Biochemist: A histidine, set in a loop between a strand and a helix, marks the site we are looking at on SsrA-binding protein from Pelotomaculum thermopropionicum.

The target sequence is: MAVKVVTENRRARHEYHILETFEAGLALRGTEVKSLRAGKASLQDSFARVENGELLLYNMHISPYEQGNQFNHEPKRTRRLLMHKYEILRLMGKTREKGLALIPLKVYFKNGLAKIELALAKGKKIYDRREDIASRDARREIDRAIKERMRLH

The starting minibinder, 65 residues long, is: MSNLEDKFTEILYDLMQKLEKEAEDAEVEYEKDSPDYAEAIIIYKIDGEERTKTIILKDGKLIVQ

Here is the predicted structure of the unmutated complex.
Amino acid sequence: MAVKVVTENRRARHEYHILETFEAGLALRGTEVKSLRAGKASLQDSFARVENGELLLYNMHISPYEQGNQFNHEPKRTRRLLMHKYEILRLMGKTREKGLALIPLKVYFKNGLAKIELALAKGKKIYDRREDIASRDARREIDRAIKERMRLH
Amino acid sequence: MSNLEDKFTEILYDLMQKLEKEAEDAEVEYEKDSPDYAEAIIIYKIDGEERTKTIILKDGKLIVQ
């Protein structure tokens, strides 16, 4: 089985705690498949949601195919993710909890078929920032106190 | 989403998972421009032979060829 990774959302692991991962099919137009095979895609700022019983992927960028004609795609169009209905309903229930999001981690081809790894994730940015600020302030206070004691002599 | 749209998605996804295991290579192209129309074209290779399967939802009918 040949797996070819196209692109990864490397920042996702820095911004979120990954709770669970899932594989989904990625429904693409012909011009999108061609651009994706050429590596011309980005997952930056992308996310998924369950809406009206559908699993939808927002803000994934796939560049226009250079040799495409008037039937080329919109680069950031909303795309359908393919998953069994019972799995989609399960994700809908899980994302009702505050602070949980569905974040794509990577897009790849599995034997020529476009797939996406999707994460159920919880943001960690606010907690990490608060701790970092407190740590820096405490360090500055210690450094300042040391300097003042040295100057007295 | 209609029952036929759910069926379309299930057939397509099940076929993708089957071809992932059985085909030497595969490609799926998908188009959905309206609630009344969807088409998927699956091109795959088994035993060195290229084959095509089409799933069409149109006018309240689901056709697999």
């Amino acid at each position: 089985m040949a797996v070819k990774v196209v692109t990864e959302n490397r920042r996702a692991r820095h911004e979120y705690h990954i709770l669970e991962t899932f594989e989904a099919g990625l429904a693409l137009r012909g011009t999108e498949v061609k651009s994706l095979r050429a590596g011309k895609a980005s997952l930056q700022d992308s996310f998924a949601r369950v809406e009206n019983g559908e699993l939808l992927l927002y803000n994934m960028h796939i560049s226009p195919y250079e040799q495409g004609n008037q039937f080329n795609h919109e680069p950031k169009r909303t795309r359908r993710l393919l998953m069994h209905k019972y799995e989609i309903l399960r994700l809908m229930g899980k994302t009702r909890e505050k602070g949980l999001a569905l974040i794509p981690l990577k897009v790849y081809f599995k034997n020529g078929l476009a797939k996406i790894e999707l994460a159920l994730a919880k943001g960690k940015k606010i907690y990490d920032r608060r701790e970092d600020i407190a740590s820096r302030d405490a360090r500055r206070e210690i450094d300042r106190a040391i300097k003042e004691r040295m100057r007295l002599h | 989403m209609s029952n036929l749209e759910d069926k379309f998605t299930e057939i397509l996804y099940d076929l993708m998972q089957k071809l992932e295991k059985e085909a030497e290579d595969a490609e799926v192209e998908y188009e959905k421009d309206s609630p009344d129309y969807a088409e998927a074209i699956i091109i795959y290779k088994i035993d060195g032979e290229e084959r095509t399967k089409t799933i069409i939802l149109k006018d309240g009918k689901l056709i697999v060829q």

How do they meet?

Structural biologist: All structures and binding outcomes here are computed, not measured. The binder's first helix lies across that histidine, H84, and the target's L82, K85 and L113. Its first strand makes backbone hydrogen bonds with target N111 and L28 and salt bridges with target R29 and R37.

Biochemist: Each trial changes the best binder so far, the parent sequence. Is the D14→E + K32→R variant predicted to bind less well than the start?

Structural biologist: No, comparable binding is predicted, so the parent sequence stays. Helix residue 14 only grazes target H84 either way. On the strand, R32 gains a salt bridge with target E54 but stops packing against target R80, whose like charge remains close. Binder E10 also loses its hydrogen bond to the target's K85 backbone, so gains and losses may cancel.

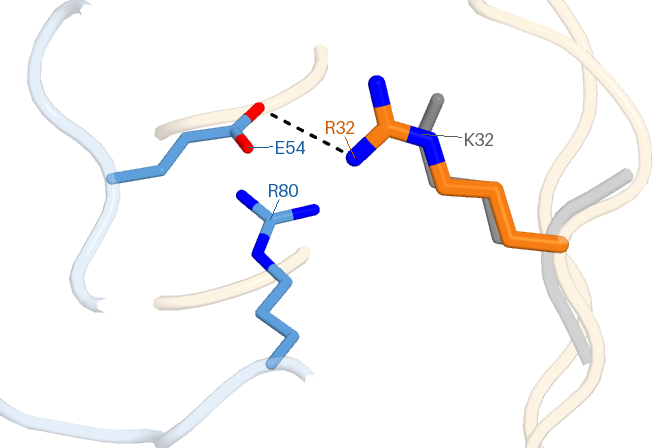
K32→R is shown with the old side chain gray, the new one orange, and target E54 and R80 blue. Throughout, dashed lines are the polar contacts of just the one model drawn; the discussion ignores those that don't recur across predictions.

Biochemist: Does E24→Y + D33→S outperform the parent sequence?

Structural biologist: No, it is predicted to underperform badly, with no reliable placement on the target. In the parent's strand, E24 brushes target N111 and D33 forms a salt bridge with target R29. Serine cannot supply that charge, though the bulky tyrosine may also contribute.

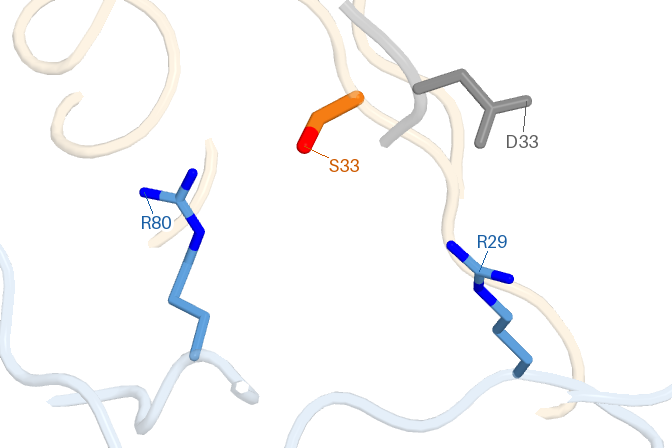
D33→S is overlaid on the parent's pose beside target R29 and R80.

Biochemist: Would T9→R + E10→D hurt how this binder sticks?

Structural biologist: No, it is predicted to help, and this becomes the parent sequence. In the helix, T9 hardly reaches target R80 and L82, whereas the longer arginine packs against target L82 and I88 and hydrogen-bonds to the M83 backbone. D10 still contacts target H84 and K85 but gives up glutamate's hydrogen bond to the histidine, which binder D14 now bonds to and packs against. Either change could be responsible.

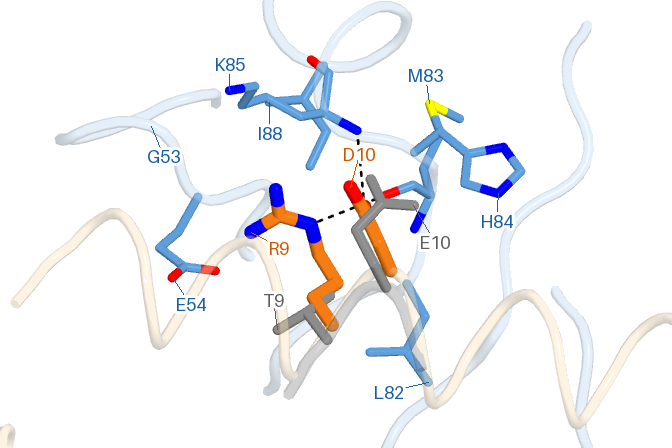
T9→R + E10→D is shown with target L82, M83, H84, K85 and I88.

Biochemist: Is D10→E + D25→E a predicted gain-of-affinity pair?

Structural biologist: No, predicted affinity falls sharply. E10 recovers its hydrogen bond to target H84, but binder D14 stops packing there. Strand residue 25 still skims target N111 and loses a faint contact with G112. The shorter acid at 10 may leave room for D14, but these small shifts hardly explain so large a drop.

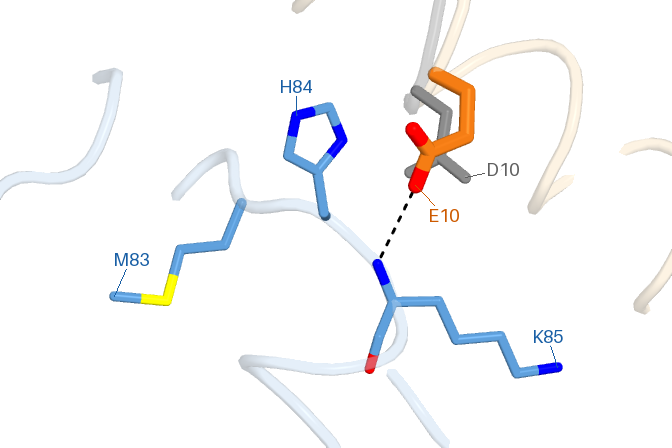
D10→E is shown beside target M83, H84 and K85.

Biochemist: Is weaker binding expected from D6→K + Q17→R?

Structural biologist: Yes, far weaker binding is predicted, and no dependable complex emerges. In the parent's helix, D6 rests against target K85 and Q17 grazes target H84. Lysine at 6 would put like charges together, a plausible cost, though it is not tested alone.

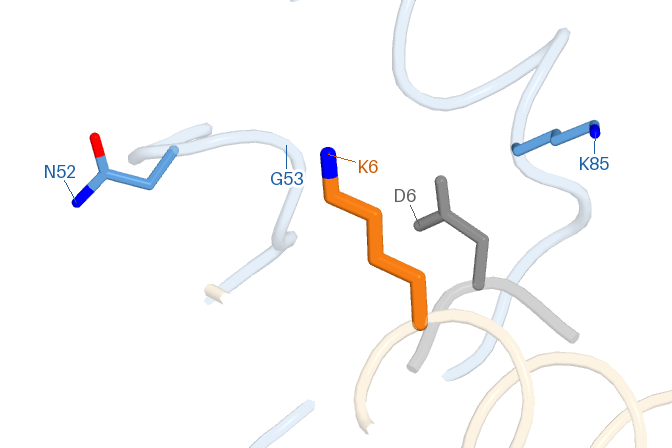
D6→K is shown near target N52, G53 and K85.

Biochemist: Does R9→L + E27→D outperform the parent sequence?

Structural biologist: No, it underperforms severely in the prediction, and its position is uncertain. Leucine lacks arginine's reach and polar tip, so it may lose the bond to target M83. On the strand, E27 lies against target V33 and pairs with R37, which a shorter acid might struggle to reach.

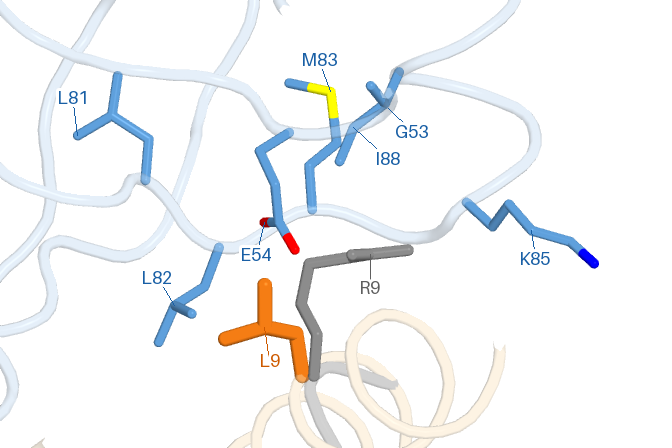
R9→L is overlaid on the parent's pose near target L82, M83 and I88.

Biochemist: Would Q17→K + A26→G be expected to hurt binding?

Structural biologist: Yes, it's predicted to hurt. Residue 17 trades a glancing contact with target H84 for equally faint ones with target E23 and K115. On the strand, G26 keeps the backbone bond to target N111 and adds one to R37, but loses alanine's packing against L113. Binder L19 also loses its bond to N111. The alanine methyl may help seat this region.

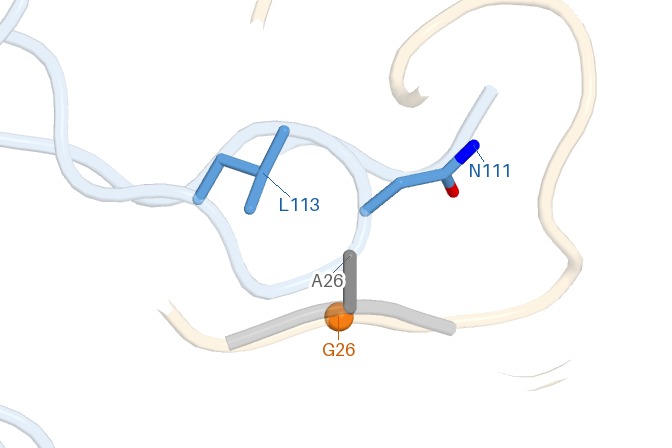
A26→G is shown beside target N111 and L113.

Biochemist: Does L12→G + A23→S bring a gain in predicted affinity?

Structural biologist: No, expected affinity is much lower, with no trustworthy binding arrangement. Glycine removes the side chain that covers target L82 and may loosen the helix. Binder loop residue A23 bonds to target N111 through its backbone, which serine could also do, so I suspect the glycine more.

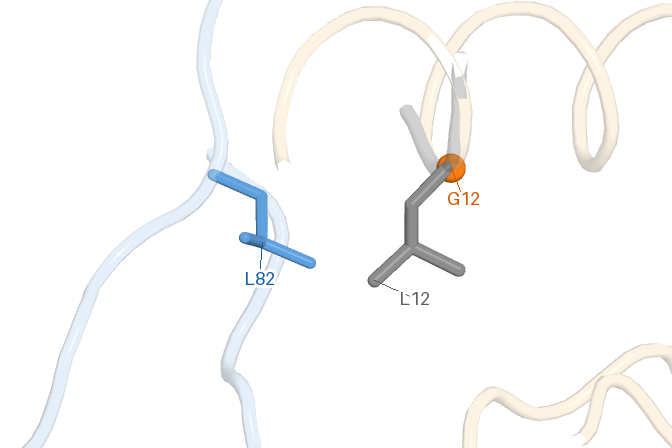
L12→G is overlaid on the parent's pose beside target L82.

Biochemist: Would E20→Q + E29→K be expected to bind less well?

Structural biologist: Yes, much weaker binding is predicted. Helix residue E20 forms salt bridges with target K110 and K115. Neutral glutamine still packs against K110 and hydrogen-bonds to K115, but the charge pairing is gone, as is binder L19's bond to target N111. Strand residue 29 touches target G30 either way, though lysine may be unwelcome near this basic surface.

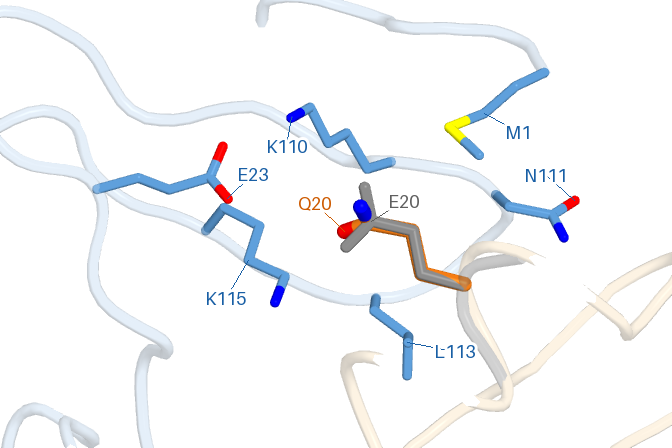
E20→Q is shown with target M1, K110, N111 and K115.

Biochemist: Does D6→E + A23→G outperform the parent sequence?

Structural biologist: No, it is predicted to do far worse, and its docking is unresolved. Glutamate keeps the charge facing target K85, and glycine keeps the backbone that bonds to target N111, so the parent's contacts offer no clear explanation.

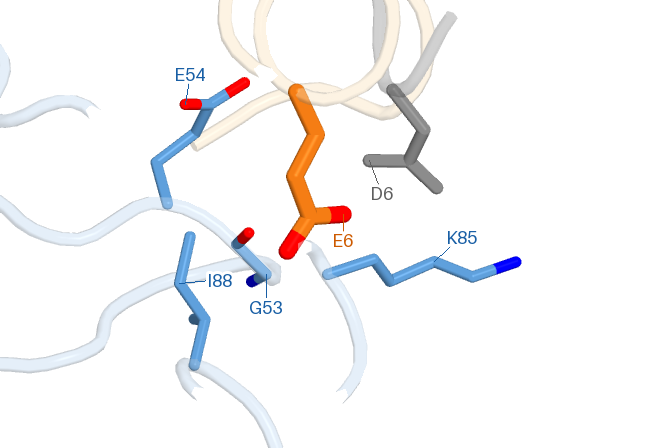
D6→E is overlaid on the parent's pose near target E54, K85 and I88.

Biochemist: Would E20→D + A26→H hurt how it sticks?

Structural biologist: Yes, it's predicted to hurt greatly, leaving no convincing fit. Aspartate may fall short of target K110 and K115, while histidine may crowd the spot where alanine meets target L113.

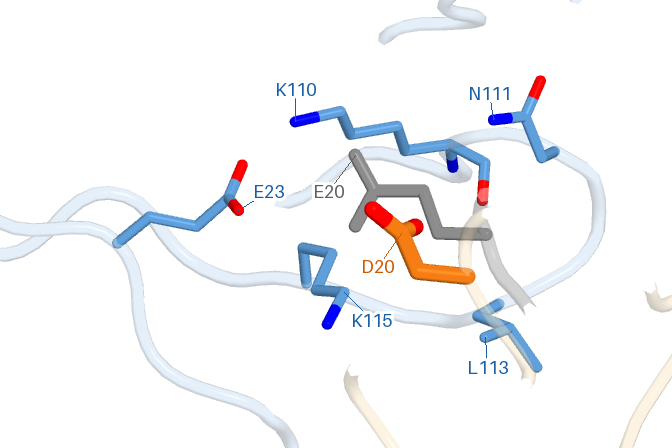
E20→D is shown with target K110, N111 and K115.

Biochemist: Is D10→S + A26→T a predicted gain-of-affinity combination?

Structural biologist: No, computed affinity drops steeply, and the new contacts cannot be assigned. Serine removes the negative charge beside target H84 and K85, and branched threonine may fit poorly against target L113.

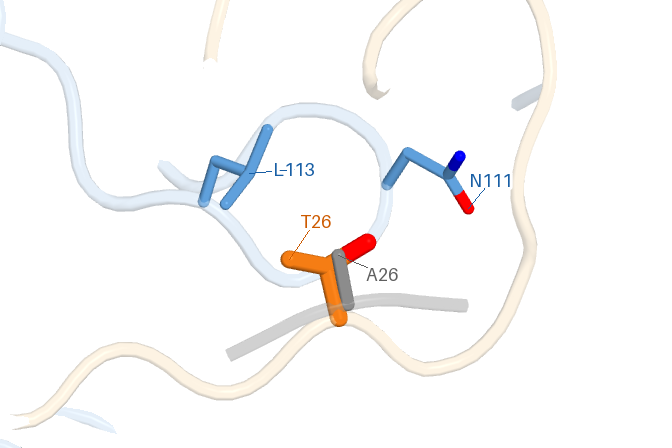
A26→T is overlaid on the parent's pose beside target N111 and L113.

Biochemist: Is poorer binding expected with L19→I + E20→D?

Structural biologist: Yes, far poorer binding is expected, without a settled orientation. Both parent residues bond to target N111 through their backbones. Isoleucine, branched close to the backbone, could disturb this end of the helix, and aspartate again shortens the reach toward the target's lysines.

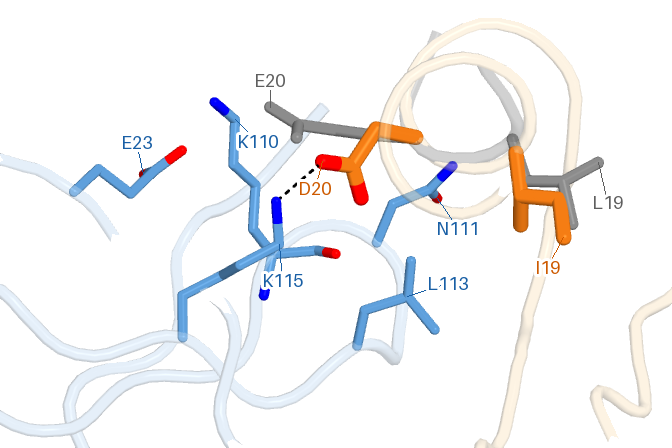
L19→I + E20→D is shown near target K110, N111 and K115.

Biochemist: Does E20→R + E29→K outperform the parent sequence?

Structural biologist: No, it is expected to underperform by a wide margin and cannot be placed with confidence. Arginine would face target K110 and K115 with a repelling charge, while lysine adds another positive charge near target G30.

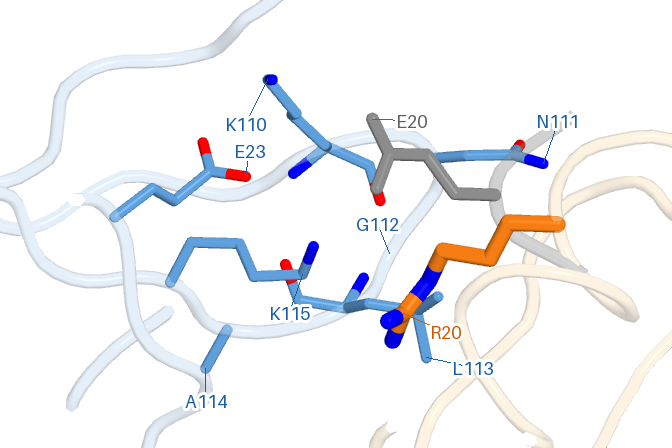
E20→R is overlaid on the parent's pose near target E23, K110 and K115.

Biochemist: Would D10→S + E29→M be expected to hurt binding?

Structural biologist: Yes, a large loss is predicted, and the bound geometry is unclear. The binder gives up the acids that lie against target H84 and G30. Both spots have basic neighbours, so reduced electrostatic attraction is a reasonable guess.

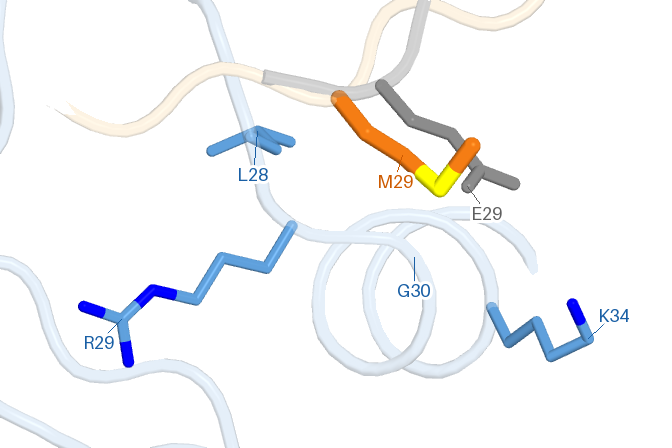
E29→M is shown with target L28, R29, G30 and K34.

Biochemist: Is S2→M + I55→L a predicted gain-of-affinity pair?

Structural biologist: Yes, predicted affinity improves, and both changes join the parent sequence. S2, in the opening loop, has no lasting target contact, and methionine only brushes target K85. Residue 55, in the third strand, has no stable contact before or after. The contacts don't explain this gain.

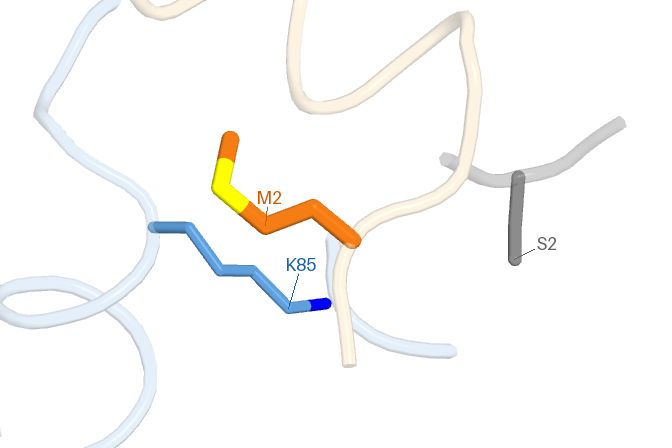
S2→M is shown near target K85, with the old binder laid onto the new pose.

Biochemist: Would Q17→K + E27→Y be expected to bind less well than this parent sequence?

Structural biologist: Yes, much weaker binding is predicted. Where Q17 skims target H84, K17 sits near the like charge of target K115. Y27 spreads over target R29, G30 and V33 but forfeits the salt bridge to R37. Binder D25 picks up that pairing, yet binder R9 loses target L82 and M83, and binder D14 stops packing against H84.

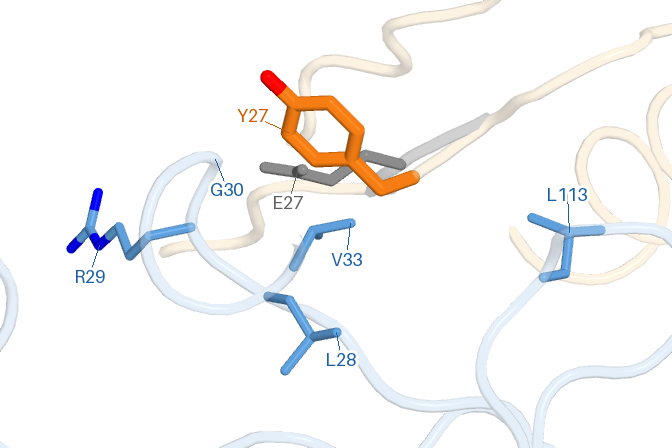
E27→Y is shown near target R29, G30 and V33, with the old binder laid onto the new pose.

Biochemist: Does A26→G + E27→Y outperform the parent sequence?

Structural biologist: No, it is predicted to underperform. G26 exchanges alanine's contacts with target N111 and L113 for a backbone bond to R37, and tyrosine again replaces a salt bridge with packing. Binder R9 loses target L82, M83 and I88. Since R9 suffers in both tyrosine variants, the ring may shift how the whole binder sits.

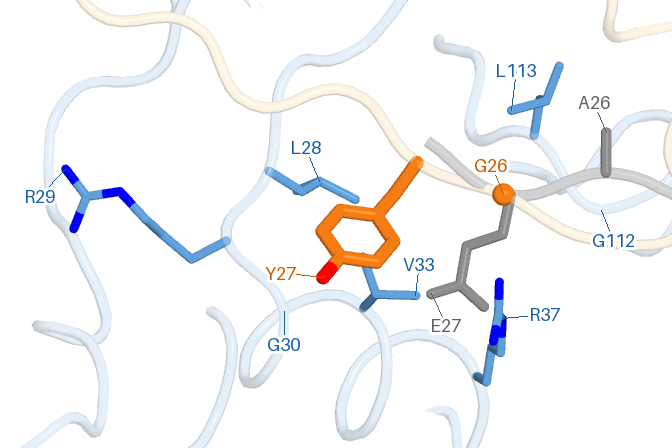
A26→G + E27→Y is shown with target R29, G30, V33, R37 and L113.

Biochemist: Which design comes out best?

Structural biologist: The one carrying S2→M + T9→R + E10→D + I55→L. It is predicted to bind far better than the start, with a confidently modelled interface.

Its sequence is: MMNLEDKFRDILYDLMQKLEKEAEDAEVEYEKDSPDYAEAIIIYKIDGEERTKTLILKDGKLIVQ

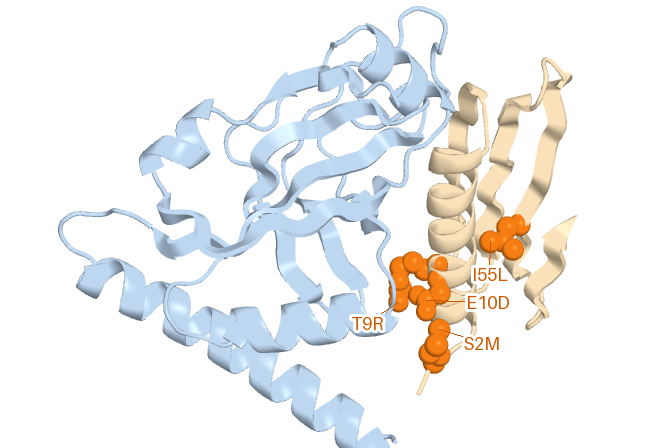
The final complex shows the target in pale blue, the binder in pale orange, and the side chains that differ from the start as orange spheres.

Biochemist: So what does this target want from a binder?

Structural biologist: The changes come in pairs, so preferences at single positions are inferences. Along the binder's helix, the predictions favor arginine at 9 reaching target M83 and I88, and aspartates at 6, 10 and 14 around target H84 and K85. Large hydrophobic or aromatic side chains at 12, 13 and 16 cover target L82, and glutamate at 20 reaches target K110 and K115. Along the strand, they favor a small alanine at 26 against target L113, glutamate at 27 for target R37, and probably an acid at 29, with backbone bonds to target N111 and L28 intact. They argue against positive charge at 6, 17, 20 or 29, shorter or neutral replacements at 20 and 27, glycine at 12 or 26, and extra bulk at 26.